# Designing a nanobody against a Campylobacterales transcriptional regulator

The target was a transcriptional regulator from Campylobacterales, possibly one domain of the protein.

Target sequence: MGNNLSKRDIAGILNIDTKTLYNWKKNKPELYRIVMLGFKFNELLKQAQNNLDELQQIAKENQNFRLK

Starting nanobody, numbered sequentially along the chain: QVQLVESGGGLVQPGGSLRLSCAASGSSISNYDMGWYRQAPGKQRELVAHISNYGRTNYADSVKGRFTISRDNAKNTVYLQMNSLKPEDTAVYYCNEVYPFIFLGGGRLYEAIGSWGQGTQVTVSS

This is the structural model for those sequences.
């Protein structure tokens, strides 16, 4: 389940227009990289929480499964 | 670009119930977190309920236990069941796509991503 935000979404979240974000990519590549890494890290945190919930659901289903 | 249309509002007495719907078109909402916001006259728009793309829910303290957010990705629709309504719940209700920032201490910041629709008016008065 990917939550890849579009550049328009990212610009909206940062309260800038998309032209500003494109300008960072071209003319301030270190700033752009740090911003994009921040969004990537947050996406990984969200995915980790989802994965934990899925593992907990699997554990609950296996508690209900009885080989005996 | 997703378009979101809210419906289901109305006038109800205190203690009553309403179910709001948020119909999405133009693209799928299945990969997005969704939220219900409300805005009373003269107040800032506030998030009242959030549902993640995988089904985790979060609520503002003021509505916890009374409101339930749900989603039906097959119908591209989000719902808000509002029970035990109070006069202070009177507001225009909006849905939107939400991006959650997750803090390591467990707190969250929810940013609305999309454009705001017209909303649906909920009025709770005797």
């Amino acid at each position: 389940m990917g939550n890849n935000l579009s550049k328009r979404d990212i610009a909206g979240i940062l309260n800038i227009d998309t032209k500003t974000l494109y300008n960072w990519k071209k003319n301030k590549p270190e700033l752009y990289r740090i911003v994009m890494l921040g969004f990537k890290f947050n996406e990984l945190l969200k995915q980790a929480q989802n994965n934990l919930d899925e593992l907990q659901q699997i554990a609950k289903e296996n508690q209900n499964f009885r080989l005996k | 670009q997703v378009q979101l249309v809210e419906s289901g509002g109305g006038l109800v007495q205190p203690g009553g119930s309403l179910r709001l719907s948020c119909a999405a078109s133009g693209s799928s909402i299945s990969n997005y977190d969704m939220g219900w916001y409300r805005q009373a006259p003269g107040k800032q728009r506030e998030l009242v309920a959030h549902i993640s793309n995988y089904g985790r829910t979060n609520y503002a303290d003021s509505v916890k236990g009374r409101f339930t957010i749900s989603r039906d990705n097959a119908k591209n629709t989000v719902y808000l069941q509002m029970n035990s309504l109070k006069p202070e719940d009177t507001a225009v209700y909006y849905c939107n796509e939400v991006y959650p920032f997750i803090f390591l201490g467990g707190g969250r910041l929810y940013e609305a991503i999309g454009s705001w629709g017209q909303g649906t008016q909920v009025t709770v008065s005797s």

All structures and effects on binding described here were computed, and none was measured in an experiment.

## N31S

The N31S change, in the binder's CDR1, was predicted to leave binding about the same. Serine shortened the side chain while keeping it polar. Neither the starting design nor this mutant could be placed reliably on the target, so there were no contacts to compare. The starting design remained the running best.

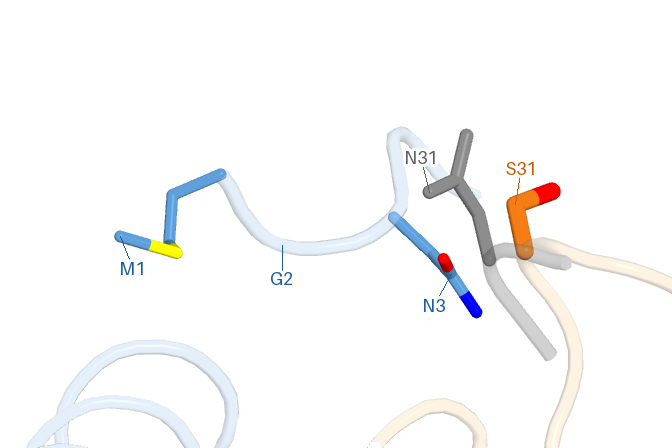
N31S is shown near target Met1, Gly2 and Asn3, with the old side chain gray, the new one orange and target residues blue. Dashes in these pictures mark polar contacts in a single prediction; a bond that most other predictions lack is treated as absent in the text.

## F101Q/I102W/L104M

Changing CDR3 by F101Q/I102W/L104M made no appreciable difference to predicted binding. The mutant exchanged an aromatic ring for an amide, a branched chain for a large indole, and leucine for the more flexible methionine. Its position on the target was still uncertain, and the changes were dropped.

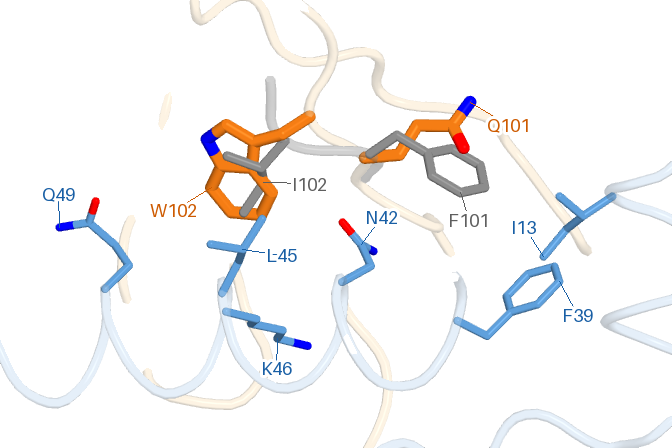
I102W and F101Q are shown with target Ile13, Phe39, Asn42, Leu45, Lys46 and Gln49.

## N31E

With N31E, predicted binding stayed where it was. A negative charge at this CDR1 position did no more than serine had to settle the binder into a dependable pose. The running best kept Asn31.

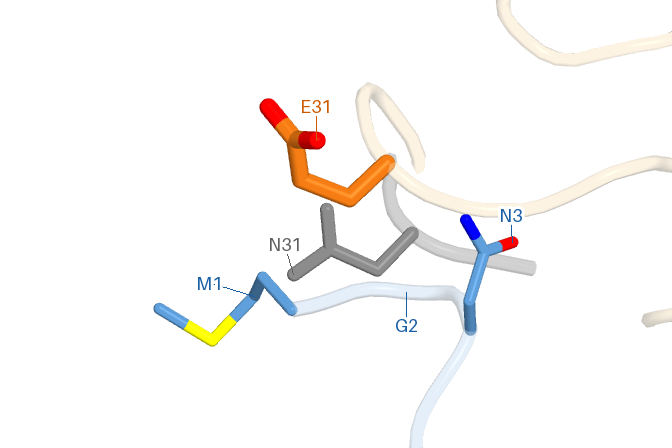
N31E is shown beside target Met1, Gly2 and Asn3.

## I113Y

The CDR3 change I113Y was predicted to improve binding. With isoleucine there had been no trustworthy pose, whereas the binder now took up a defined position, with Tyr113 resting against the target's helical residues Asp9 and Ile13. Tyrosine reaches farther than isoleucine and presents a broad ring with a polar tip, which plausibly suited a surface that mixed charged and nonpolar groups. This mutant became the running best.

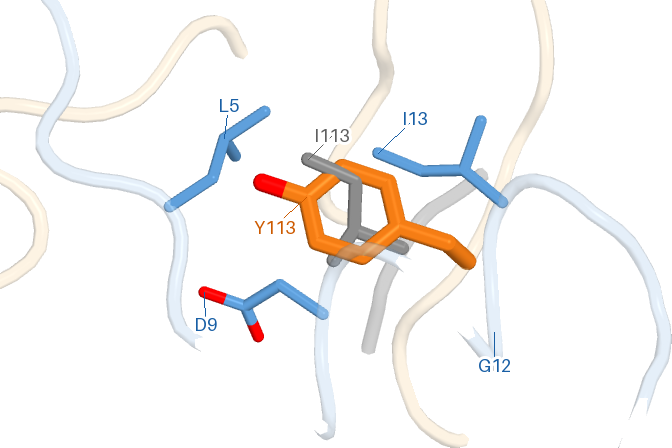
I113Y is shown with target Leu5, Asp9, Gly12 and Ile13.

## Y32R

Predicted binding was essentially unchanged by Y32R in CDR1. The binder's Tyr32 had only grazed target Asn3 and Asp9, while arginine formed a salt bridge with Asp9. The charges were complementary, but an exposed ion pair must compete with water, which may explain the lack of a net gain. The running best kept Tyr32.

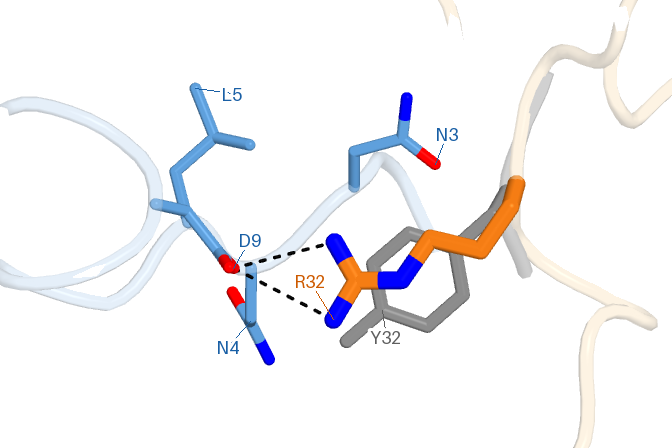
Y32R is shown with target Asn3, Asn4, Leu5 and Asp9.

## N53S

N53S, in CDR2, had little effect on predicted binding. The binder's Asn53 had brushed target Gly2, Asn3 and Lys46, and the shorter serine made no consistent contact. Such glancing contacts apparently contributed little. The change was not kept.

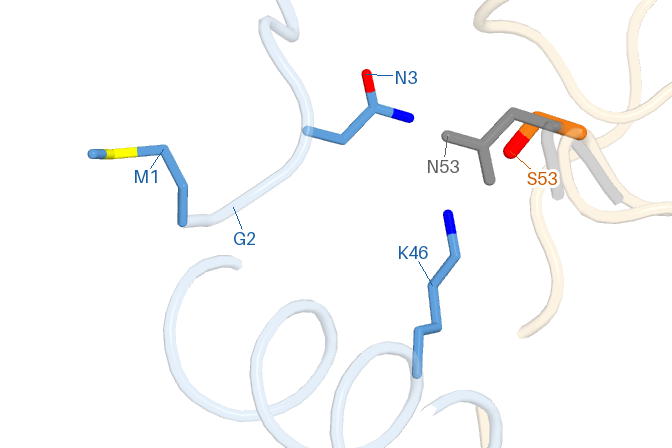
N53S is shown near target Met1, Gly2, Asn3 and Lys46.

## D33E/I102Q/Y113T

The mutant D33E/I102Q/Y113T was predicted to impair binding. In the running best, Asp33 of CDR1 formed a salt bridge with target Lys46. In CDR3, Ile102 lay against target Leu45 and Lys46 and hydrogen-bonded through its backbone to target Asn42, while Tyr113 covered target Asp9 and Ile13.

The mutant had no reliable pose and was discarded. Lengthening the acid, making position 102 polar or removing the ring at 113 could each have contributed, and their effects could not be separated.

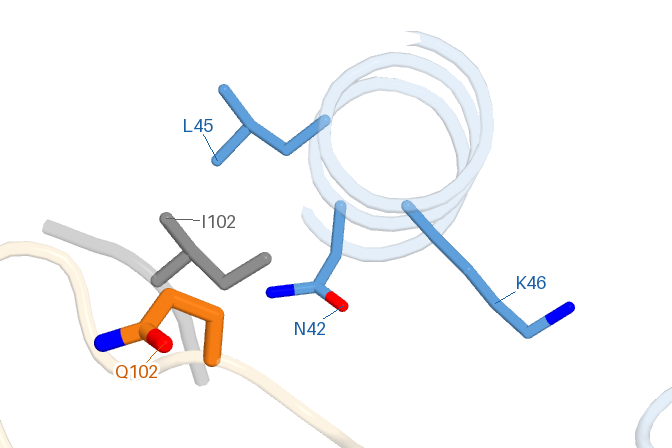
I102Q is shown with target Asn42, Leu45 and Lys46.

## R56L

Binding was predicted to be about the same after R56L in CDR2. The binder's Arg56 had leaned on target Gln49 and formed a salt bridge with target Asp53. Leucine gave up the charge pairing and sat against target Asn50 and Asp53, perhaps making up the loss through close packing. Arg56 stayed in the running best.

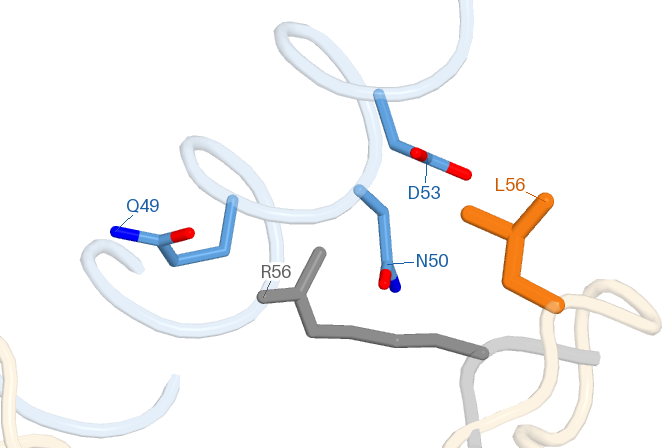
R56L is shown with target Gln49, Asn50 and Asp53.

## P100Q

P100Q, in CDR3, was predicted to improve binding. The binder's Pro100 had touched target Lys46 and made a backbone hydrogen bond to target Asn42. Glutamine kept the hydrogen bond but lost the Lys46 contact, so the contacts did not explain the gain. One possibility was that removing proline's constraint on the backbone let the loop fit more comfortably. The running best now carried I113Y and P100Q.

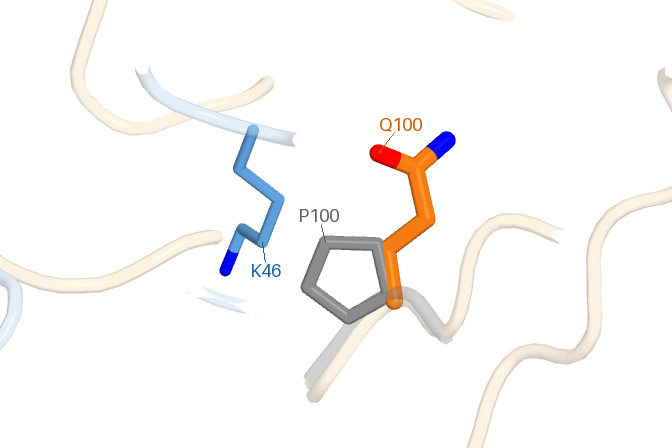
P100Q is shown beside target Lys46.

## Y99V

The CDR3 change Y99V was predicted to impair binding severely. The binder's Tyr99 had nestled among target Leu5, Ile13, Phe39, Asn42 and Glu43, hydrogen-bonding to the last two. It thus served both the nonpolar and the polar parts of this site. Valine offered neither the reach nor a hydrogen-bonding side chain, which probably explained why the binder could no longer be placed with confidence. Tyr99 was retained.

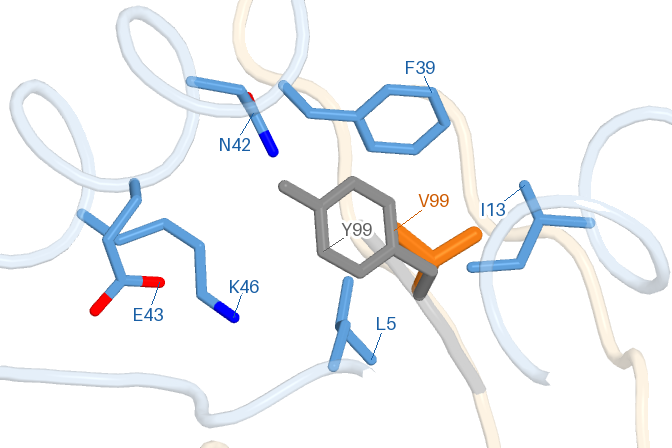
Y99V is shown among target Leu5, Ile13, Phe39, Asn42, Glu43 and Lys46.

## Y99H

Y99H was predicted to impair binding, though less than valine had. Histidine still met target Ile13 and Phe39, but lost the contact with Leu5 and the hydrogen bonds to Asn42 and Glu43. The binder's Tyr54 picked up a hydrogen bond to target Glu43, which did not make up the difference. A smaller aromatic ring seemed able to do only part of tyrosine's job, and the change was dropped.

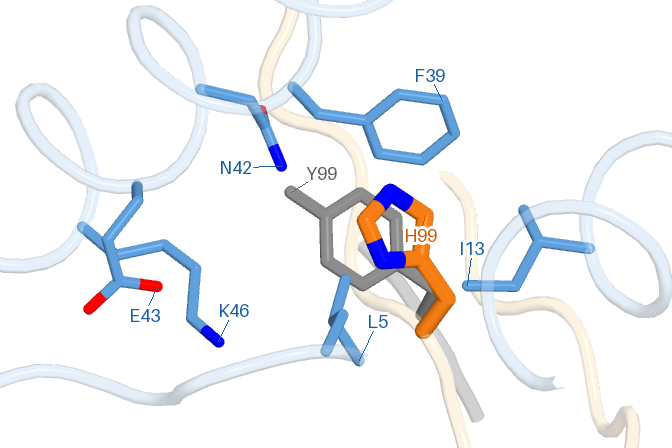
Y99H is shown among target Leu5, Ile13, Phe39, Asn42, Glu43 and Lys46.

## R56I

In CDR2, R56I was predicted to impair binding. Isoleucine lost arginine's salt bridge with target Asp53 and its contact with Gln49, lying instead against Asn50 and Asp53. Elsewhere, the binder's Tyr32 gained a hydrogen bond to target Asp9.

Leucine had touched the same residues without a penalty, so losing the charge could not be the whole explanation. Isoleucine branches closer to the backbone and may have fitted less easily. The running best kept Arg56.

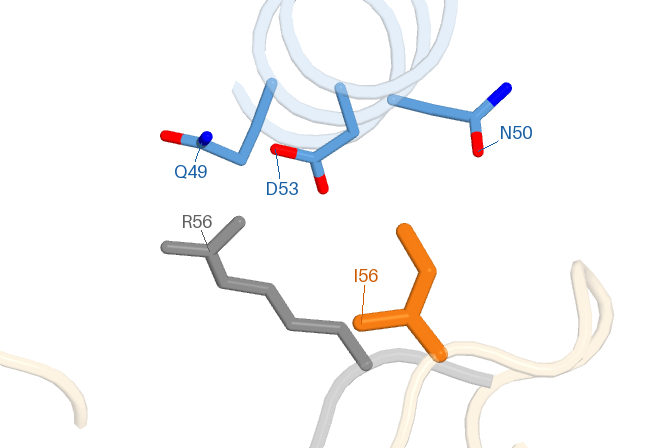
R56I is shown with target Gln49, Asn50 and Asp53.

## R108Y

For R108Y in CDR3, the prediction was improved binding. The binder's Arg108 had made only fleeting contact with target Gln49, whereas tyrosine hydrogen-bonded to it. A rigid ring may have held a polar group in place better than arginine's flexible chain could. The binder's Tyr32 also gained a hydrogen bond to the backbone of target Asn4, so the benefit need not have been purely local. R108Y joined the running best.

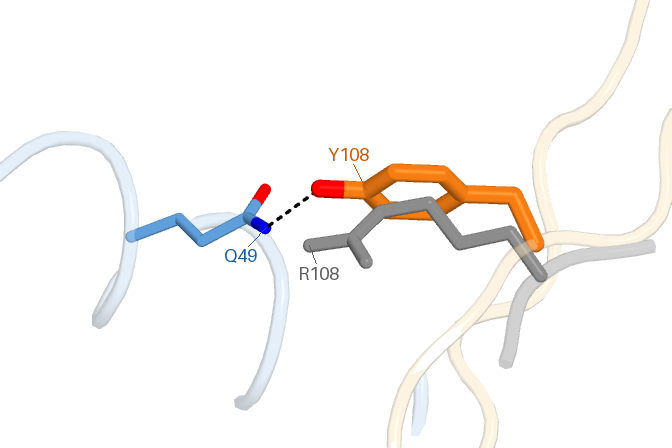
R108Y is shown beside target Gln49.

## D33N

D33N, in CDR1, was predicted to impair binding sharply. The binder's Asp33 had linked two parts of the target, with a hydrogen bond to Asn3 in the N-terminal loop and a salt bridge to the helical Lys46. With asparagine, no dependable pose remained. Because the two side chains are nearly the same size, the result pointed to the negative charge as the important feature. Asp33 was kept.

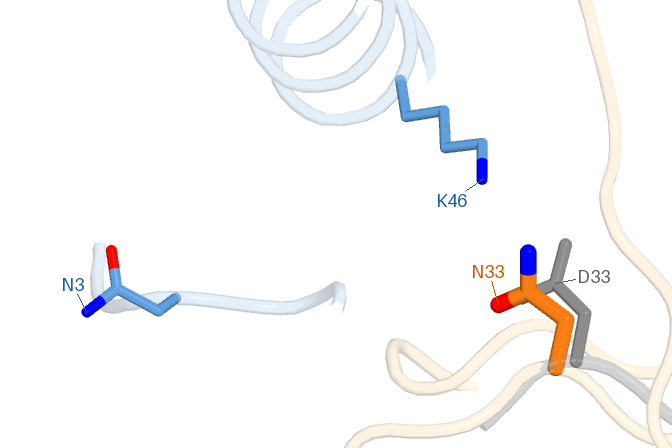
D33N is shown with target Asn3 and Lys46.

## I102L

The conservative CDR3 change I102L was predicted to be neutral for binding. Like isoleucine, leucine rested on target Leu45 and Lys46 and kept the backbone hydrogen bond to Asn42. This patch, formed by a leucine and the hydrocarbon stem of a lysine, appeared to accept either branching pattern. The running best retained Ile102.

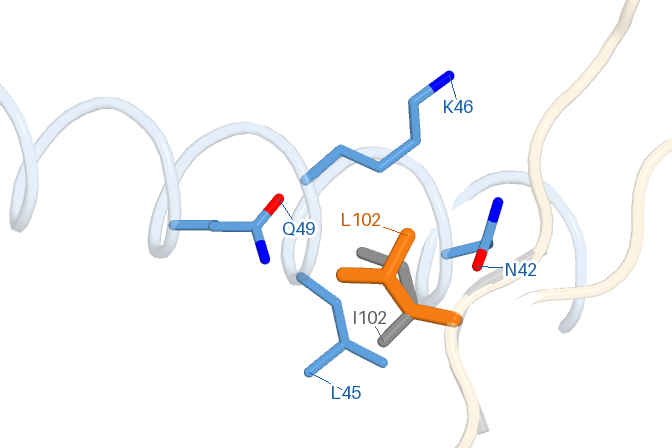
I102L is shown with target Asn42, Leu45, Lys46 and Gln49.

## Y32R/N53S/F103R

Together, Y32R/N53S/F103R were predicted to improve binding. In CDR1, Arg32 preserved tyrosine's hydrogen bond to the backbone of target Asn4 and added a salt bridge with target Asp9. In CDR2, Ser53 hydrogen-bonded to the backbone of target Met1, where asparagine had merely skimmed the first residues of the chain. Position 103 in CDR3 made no lasting target contact as either phenylalanine or arginine.

Elsewhere, the binder's Asp33 gained a backbone hydrogen bond to target Asn3 and its Tyr54 settled against target Met1, while its Leu104 lost contact with target Phe41 and Leu45. A closer hold on the target's N-terminal loop may have accounted for the gain. However, Y32R and N53S had each been neutral in an earlier running best, and F103R was never tried alone, so no single change could take the credit. All three were carried forward.

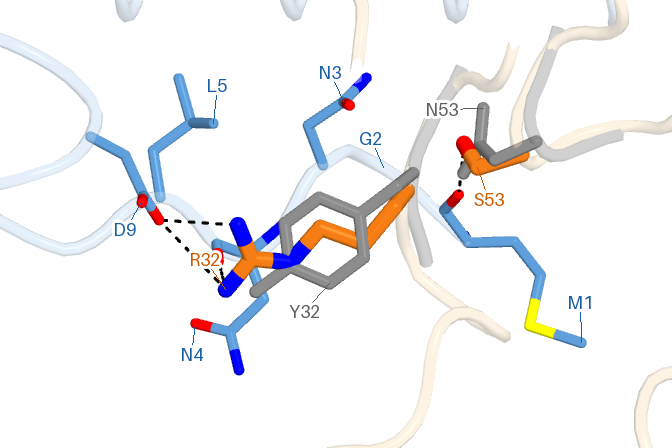
Y32R and N53S are shown with target Met1, Gly2, Asn3, Asn4, Leu5 and Asp9.

## D33N/Y99R/E111D

A large loss of binding was predicted for D33N/Y99R/E111D. In the running best, Asp33 engaged target Asn3 and Lys46, Tyr99 filled the site around target Ile13, Phe39, Asn42 and Glu43, and Glu111 of CDR3 lay against target Ile13. The mutant could not be positioned reliably and was discarded.

D33N had already been very damaging alone and might have sufficed here. Arginine at 99 would also have brought a charge into a partly nonpolar site, but neither its effect nor that of shortening Glu111 was isolated.

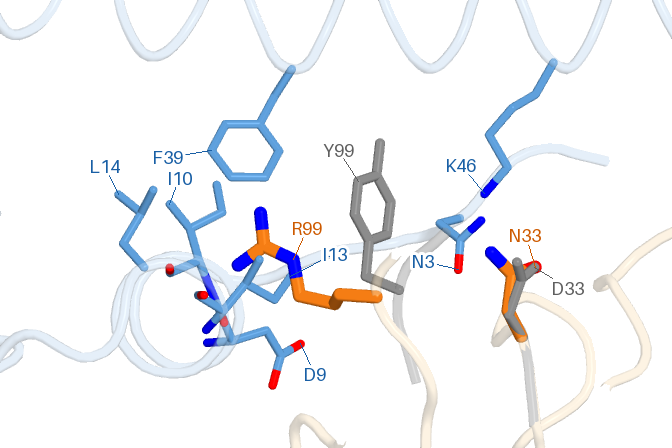
Y99R and D33N are shown with the mutant laid onto the earlier design's pose, near target Asn3, Asp9, Ile13, Phe39 and Lys46.

## R32A/D33M/Y54F

The combination R32A/D33M/Y54F was predicted to impair binding greatly. The binder's Arg32 had bonded to the target's Asn4 backbone and Asp9, and its Asp33 to target Asn3 and Lys46. In CDR2, Tyr54 had lain against target Met1, Gly2, Gln47 and Asn50.

The changes removed both CDR1 charges and a tyrosine hydroxyl, and no credible pose survived. The result fitted the earlier sensitivity of Asp33, without showing what the other two changes cost. None was kept.

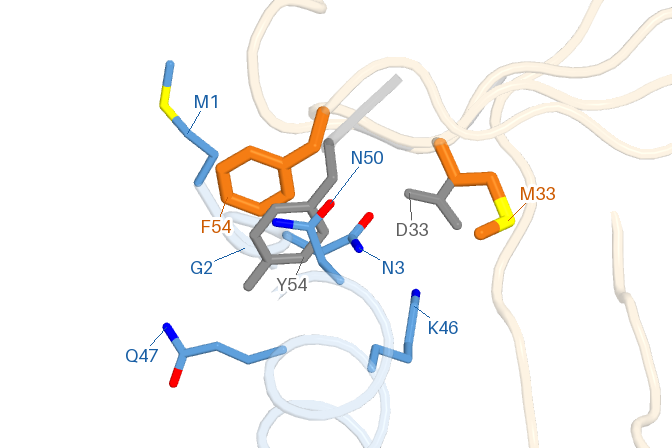
Y54F and D33M are shown with the mutant laid onto the earlier design's pose, near target Met1, Gly2, Asn3, Lys46, Gln47 and Asn50.

## E111F

E111F, in CDR3, was predicted to impair binding. Both glutamate and phenylalanine touched target Ile13, so the more hydrophobic side chain found no new partner. Meanwhile the binder's Tyr99 no longer packed against target Asn42, suggesting that the bulky ring had disturbed a more valuable part of the interface. The running best kept Glu111.

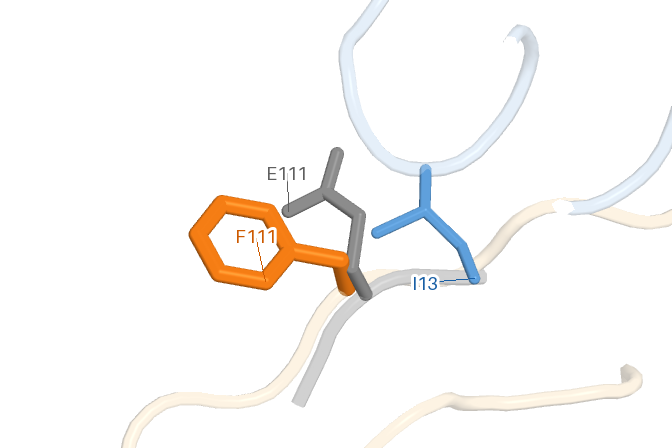
E111F is shown beside target Ile13.

## The final design

The best design overall carried Y32R/N53S/P100Q/F103R/R108Y/I113Y. It was predicted to bind far better than the starting nanobody, although its modelled interface was only moderately certain.

Final sequence: QVQLVESGGGLVQPGGSLRLSCAASGSSISNRDMGWYRQAPGKQRELVAHISSYGRTNYADSVKGRFTISRDNAKNTVYLQMNSLKPEDTAVYYCNEVYQFIRLGGGYLYEAYGSWGQGTQVTVSS

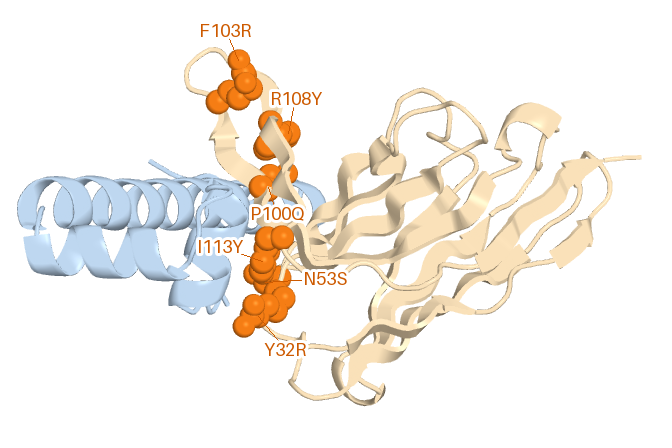
The whole final complex is shown with the target pale blue, the binder pale orange and the side chains that differ from the start as orange spheres.

## What the predictions favored for this target

The predictions favored a binder that spanned the target's helical surface and its N-terminal loop. The clearest requirements were tyrosine at binder position 99, lying against target Leu5, Ile13 and Phe39 while hydrogen-bonding to Asn42 and Glu43, and aspartate at 33, joining target Asn3 and Lys46.

Around these, CDR3 did best with tyrosine at 113 over target Asp9, Gly12 and Ile13, tyrosine at 108 bonded to target Gln49, and glutamine in place of proline at 100. Either isoleucine or leucine served at 102, against target Leu45 and Lys46. The binder's Phe101 also touched target Ile13, Phe39 and Asn42, but was never changed alone.

Toward the target's N-terminus, Arg32 and Ser53 offered hydrogen bonds to the backbone, and Arg32 also paired with target Asp9, though these binder residues were favored only as a set with Arg103. At binder position 56, arginine paired with target Asp53, and leucine did about as well.

The changes to avoid were smaller side chains at 99, loss of the negative charge at 33, isoleucine at 56 and phenylalanine at 111. Extra hydrophobicity alone was no dependable route to better predicted binding: the favored side chains matched the shape of their sites and met the polar groups around them.